Designing a minibinder against a DC-UbP/UBTD2 N-terminal domain-containing protein

Our target is a DC-UbP/UBTD2 N-terminal domain-containing protein from the CS clade.

Target sequence: MGCASSTPVEEGTTGSNPFDALPAKEKPTKQYARPKWKSQEPMTLSQLQKKREEFWDTQPHYGGDRNIWDALKAACEADQETAKLLIESAGIIVAAHDMTVCYDERGAKYELPKYVLSEPVNLAKDQ

Starting binder: MSKEELVELFVKIVGDEELKEDLLSFSRKQLEKFAKFLKKNRKNKKKMKEYGKIFVRVMIRRHNQ

Co-folded model of the target and the binder:
Amino acid sequence: MGCASSTPVEEGTTGSNPFDALPAKEKPTKQYARPKWKSQEPMTLSQLQKKREEFWDTQPHYGGDRNIWDALKAACEADQETAKLLIESAGIIVAAHDMTVCYDERGAKYELPKYVLSEPVNLAKDQ
Amino acid sequence: MSKEELVELFVKIVGDEELKEDLLSFSRKQLEKFAKFLKKNRKNKKKMKEYGKIFVRVMIRRHNQ
Repeated sequence: MGCASSTPVEEGTTGSNPFDALPAKEKPTKQYARPKWKSQEPMTLSQLQKKREEFWDTQPHYGGDRNIWDALKAACEADQETAKLLIESAGIIVAAHDMTVCYDERGAKYELPKYVLSEPVNLAKDQ
Repeated sequence: MSKEELVELFVKIVGDEELKEDLLSFSRKQLEKFAKFLKKNRKNKKKMKEYGKIFVRVMIRRHNQ
């Protein structure tokens, strides 16, 4: 019992969905580079995720705007186009060639360690 | 489509009724930015609700200053 088959339901042959009513104007967007880095000791994805979680939980207590921190976290997790939309809409200024140094429009500084911005090149397999 | 109808559509797409009053406060230009966001995230419904809230909050913070 229990045929749990995943099915490809994303054909999109019918044209009357709510997304069709949305504006479609786009222009070229620049991408934010993500740093390349190597961890001093190999870490697993689980260890990386825990380290990221601790960062995002801790940093807003020391300063900055919670909405900006939430936007930065979302930008780090999202694809490049969504990240750009979040950053631009929040008024976040990316001061480094990667996203490691950002400011909000009031001049507050947000420093992002490389481990929240990208996976290390030597990511280890989970146990 | 009226502003109220567009907002109801956005609320239905995101799945969060709490955004309704915030979205009603947006200008047409802000609503167009939100529409672009929704189109880019149309395949990720779980993240659409999470990111939609953040998107609305940062737009309110910035625009209503």

Every structure and binding outcome here is a computational prediction, not a measurement.

We begin with methionine in place of the binder's Leu6, which is likely a wash for predicted binding. Neither side chain, on helix 1, steadily touches the target. The starting design remains our template, the best design so far.

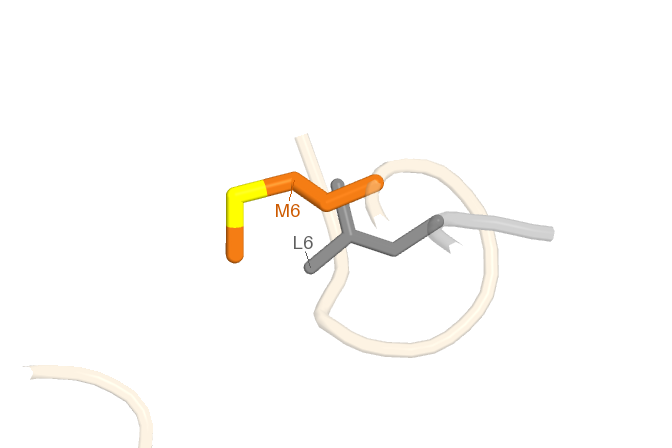
Methionine (orange) in place of Leu6 (gray), with target residues, blue in other close-ups, too distant to draw. Here and below, any dashes link polar atoms that lie close in one sampled model; the text counts only contacts that most of the models share.

With valine in place of Ala35 and aspartate in place of Arg62, the modelled binder appears to underperform the template. Ala35, on helix 3, rests against the target's Leu22, and Arg62, on helix 4, forms a salt bridge with target Glu105. The variant has no reliable pose. Aspartate may repel that glutamate, but we cannot separate the two mutations.

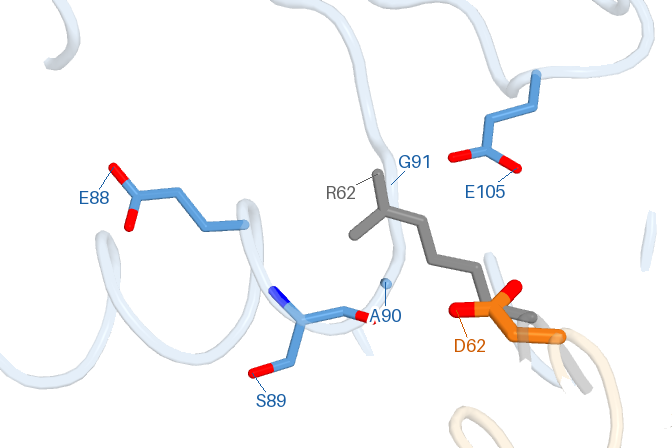
Aspartate in place of Arg62, near target Glu88, Gly91 and Glu105.

The variant with tyrosine in place of Val58 is predicted to lose a great deal of affinity. This helix 4 valine nestles among the target's Asn67, Ser89 and Ala90. With tyrosine the binder's placement becomes uncertain, plausibly because the ring is too large for that space.

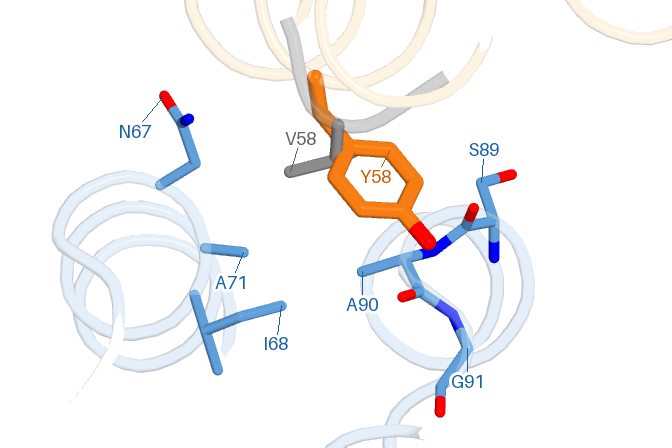
Tyrosine in place of Val58, laid onto the template's pose beside target Asn67, Ser89 and Ala90.

Relative to the template, methionine in place of Phe55 with leucine in place of Arg62 seems to strongly disfavor the predicted complex. Phe55, on helix 4, lies against the target's Leu85, Leu86 and Ser89. We give up both an aromatic ring and a salt bridge, and either loss could explain why no convincing pose emerges.

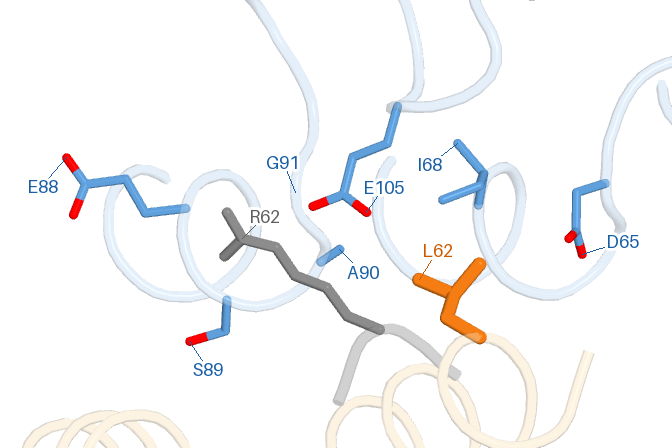
Leucine in place of Arg62, near target Glu88, Gly91 and Glu105.

Threonine in place of Met59 is likely an improvement in predicted binding. Both side chains, on helix 4, only graze the target's Ser89, so the contacts don't explain the gain. We carry Thr59 forward in the template.

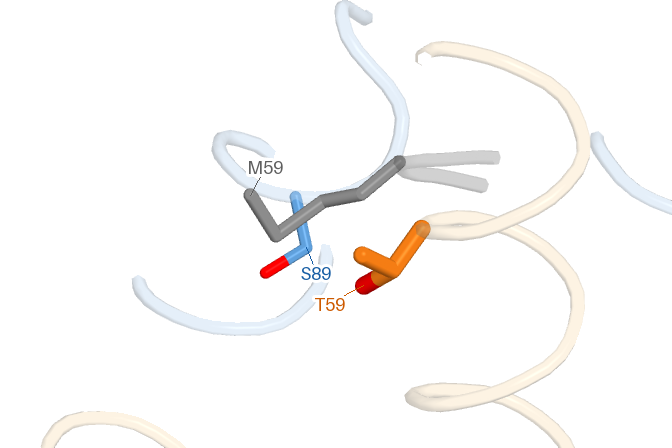
Threonine in place of Met59, beside target Ser89.

With glutamate in place of Ile54 and tyrosine in place of Arg62, the modelled binder appears to fall far below the template. Ile54, on helix 4, sits against the target's Asp70 and Ala71, so glutamate would bring one acid toward another. Tyrosine, meanwhile, cannot keep the salt bridge to target Glu105. Both may hurt, though we have no dependable pose to inspect.

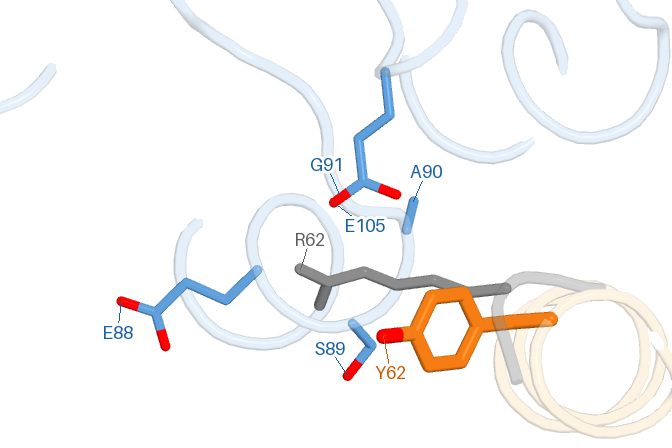
Tyrosine in place of Arg62, laid onto the template's pose near target Glu88, Gly91 and Glu105.

The variant with glycine in place of Phe55 is expected to lose much of its affinity. The ring covers the target's Leu86 and Ser89, and without it the binder finds no clear placement. Glycine probably leaves that patch bare, and it may also loosen the helix.

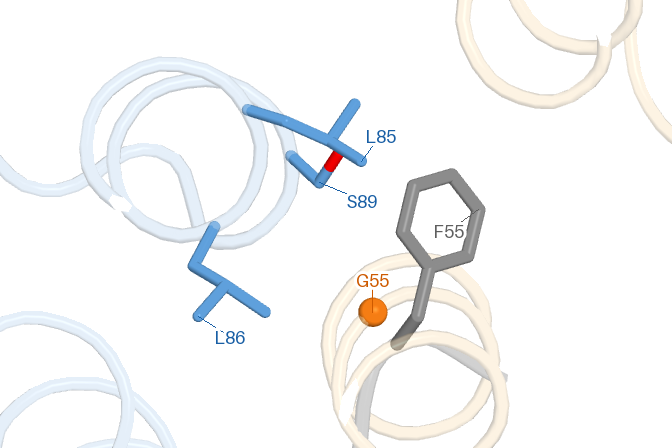
Glycine in place of Phe55, facing target Leu85, Leu86 and Ser89.

Relative to the template, lysine in place of Thr59 seems to weigh heavily against the predicted complex. Threonine only brushes the target's Ser89, and the variant's pose is unresolved, so the contacts tell us little. Perhaps a long, charged side chain fits poorly where uncharged methionine and threonine are accepted.

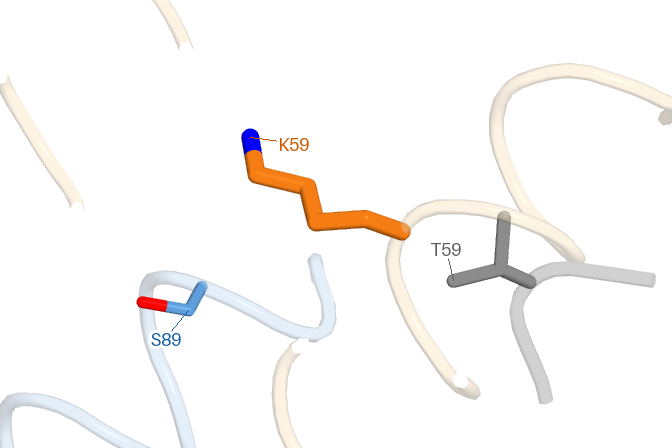
Lysine in place of Thr59, beside target Ser89.

Arginine in place of Ile54, together with lysine in place of Arg61, is likely a large setback for predicted binding. Arg61, on helix 4, touches the target's Asn67 and Ile68 and pairs with its Asp65. You might expect Arg54 to pair with target Asp70, but no trustworthy pose appears. Losing isoleucine's compact packing may be the cost, though neither mutation is isolated.

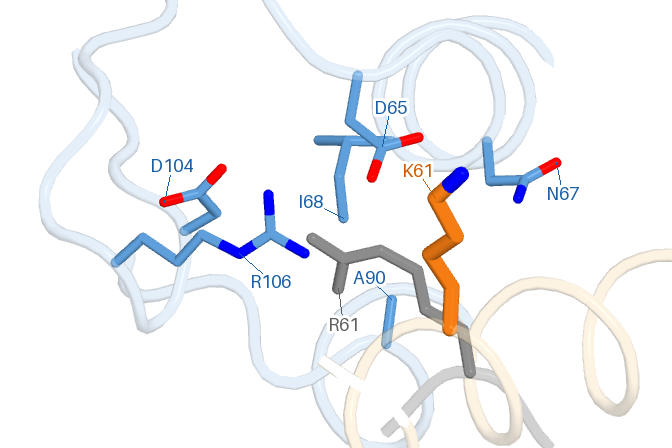
Lysine in place of Arg61, near target Asp65, Asn67 and Ile68.

With arginine in place of Lys47, the modelled binder appears to match the template. This helix 4 lysine forms a salt bridge with the target's Glu77, which arginine scarcely reaches. That suggests the bridge contributes little, and we keep lysine.

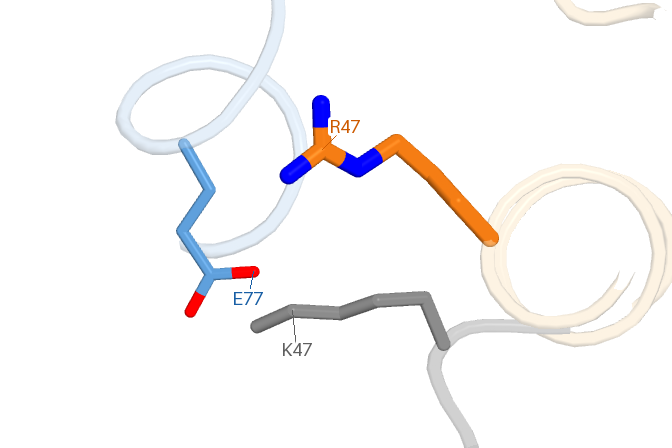
Arginine in place of Lys47, beside target Glu77.

The variant with methionine in place of Tyr51 and glutamine in place of Val58 is predicted to lose affinity sharply. Tyr51, on helix 4, lies over the target's Ala74 and Ala78 and hydrogen-bonds to its Glu77. The variant cannot be placed reliably. The missing ring, a longer polar group in valine's niche, or both could be responsible.

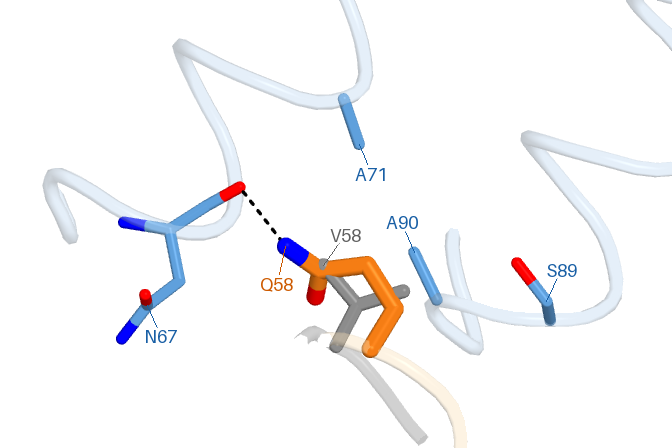
Glutamine in place of Val58, among target Asn67, Ala71, Ser89 and Ala90.

Relative to the template, serine in place of Asn41 seems to strongly favor the predicted complex. On helix 3, asparagine's hydrogen bond to the target's Thr82 gives way to simple packing. The binder's Phe37 now reaches target Leu85 and Leu86, and its Lys40 also meets Leu85. The smaller side chain may let the helix settle onto those leucines. Ser41 joins the template.

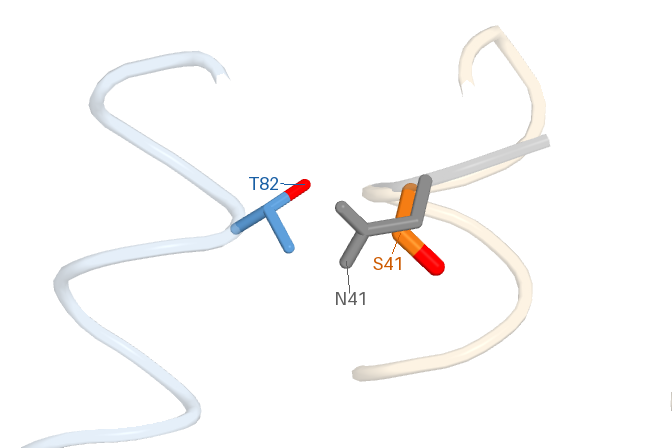
Serine in place of Asn41 beside target Thr82, with the old binder laid onto the new pose.

Methionine in place of Phe55, now on its own, is likely a major setback for predicted binding. Phenylalanine touches the target's Leu86 and Ser89, whereas methionine touches its Leu85 and Leu86. Meanwhile, the binder's Lys36 and Lys40 lose target Leu85, and its Phe37 loses target Leu86. Being hydrophobic is apparently not enough here, and the ring's shape may help seat both helices.

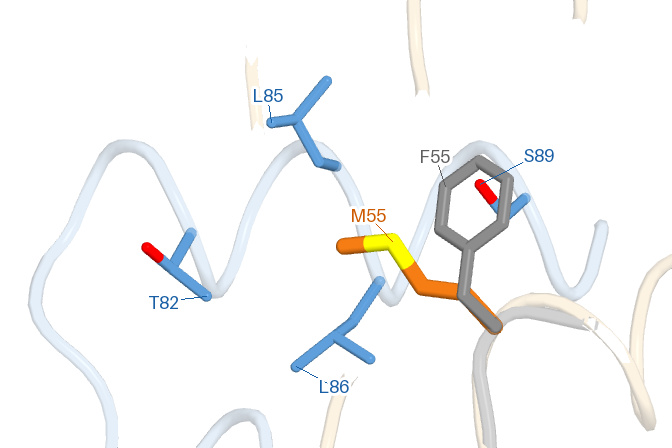
Methionine in place of Phe55, facing target Thr82, Leu85, Leu86 and Ser89.

With isoleucine in place of Phe37 and asparagine in place of Ser41, the modelled binder appears to outbind the template. The pose shifts. Ile37, on helix 3, keeps the target's Thr82 and Leu85 but leaves its Leu86, and Asn41 regains the hydrogen bond to Thr82. The binder's Lys33 reaches target Leu85, its Lys40 moves from that leucine to target Asp79, and its Arg57 hydrogen-bonds to target Asn67. In exchange, the binder's Asn44 and Arg61 lose their bonds to target Asp79 and Asp104, respectively.

Notice that restoring Asn41 leaves Ile37 as the only difference from the earlier Thr59 template, so isoleucine accounts for the gain over that design. Trimming either position may ease the fit of helix 3. We carry both mutations forward.

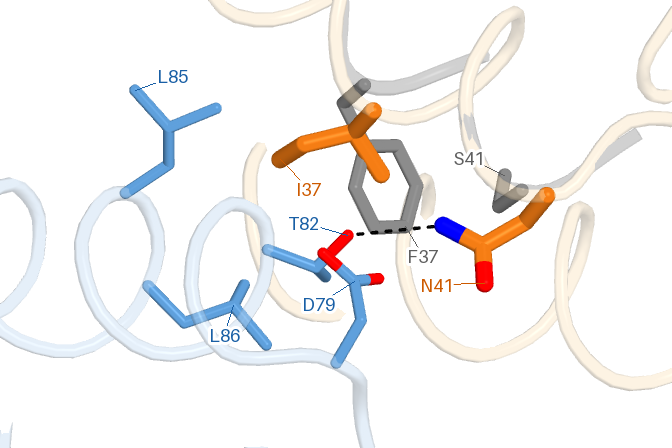
Isoleucine in place of Phe37 and asparagine in place of Ser41, near target Asp79, Thr82, Leu85 and Leu86, with the old binder laid onto the new pose.

The variant with leucine in place of Phe26 and serine in place of Arg61 is expected to keep the template's affinity. Position 26, in a binder loop, makes no lasting target contact either way. Ser61 gives up the salt bridge to target Asp65 but hydrogen-bonds to target Asn67, while the binder's Gln65 gains a hydrogen bond to target Arg106. These changes may offset each other, and the template stands.

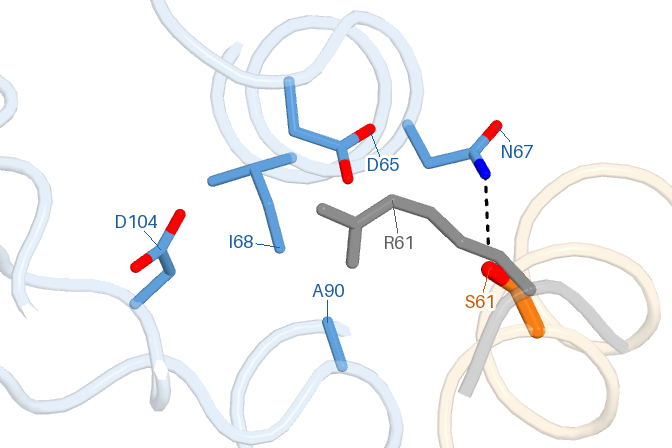
Serine in place of Arg61, near target Asp65, Asn67 and Ile68.

Relative to the template, phenylalanine in place of Arg61 seems to leave predicted complex formation unaffected. The ring still leans on the target's Asp65 and Asn67, and the binder's Ile13 picks up target Phe19. Losing the salt bridge may be balanced by removing a positive charge near target Arg106. We keep arginine.

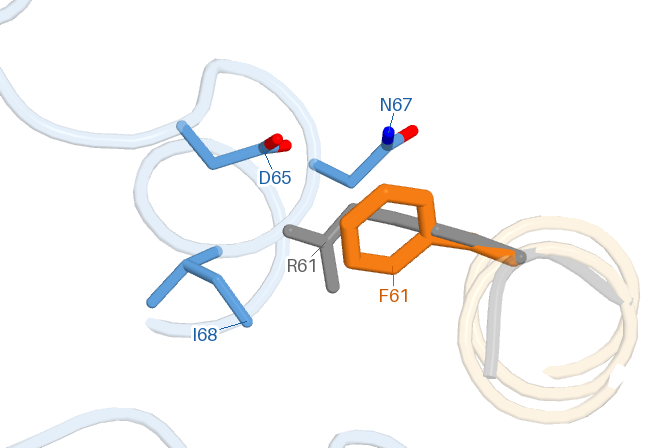
Phenylalanine in place of Arg61 near target Asp65, Asn67 and Ile68, with the old binder laid onto the new pose.

Our best design therefore carries isoleucine in place of Phe37 and threonine in place of Met59. It is predicted to bind far better than the starting design, with a confidently modelled interface.

Final binder: MSKEELVELFVKIVGDEELKEDLLSFSRKQLEKFAKILKKNRKNKKKMKEYGKIFVRVTIRRHNQ

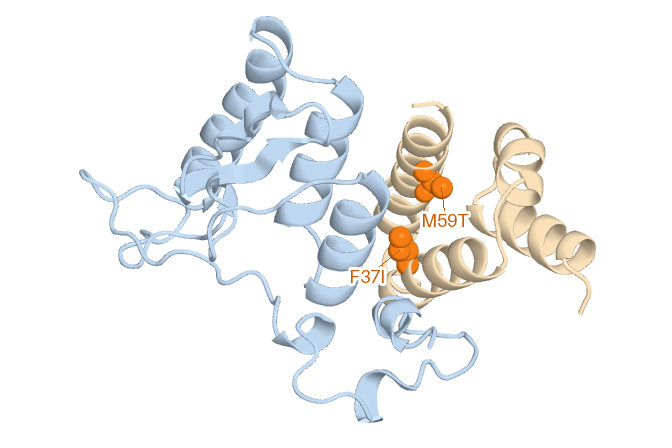
The final complex, with the target pale blue, the binder pale orange, and Ile37 and Thr59 as orange spheres.

So what does this target want? The predictions favor a largely nonpolar face on the binder's helix 4. The clearest requirements are phenylalanine at 55, by target Ser89, and a compact valine at 58, by target Asn67 and Ala90. The binder's Tyr51 and Ile54 cover target alanines, and its Arg62 pairs with target Glu105. All three look worth keeping, though none is mutated alone.

On helix 3, the predictions favor modest bulk against the target's Thr82 and Leu85, with Ile37 and Asn41 the best pairing tried. They prefer small, uncharged threonine at binder position 59, while the salt bridges from positions 47 and 61 appear dispensable. They argue against removing the ring at 55, enlarging 58 or putting lysine at 59, and, less certainly, against adding a charge at 54 or giving up arginine at 62.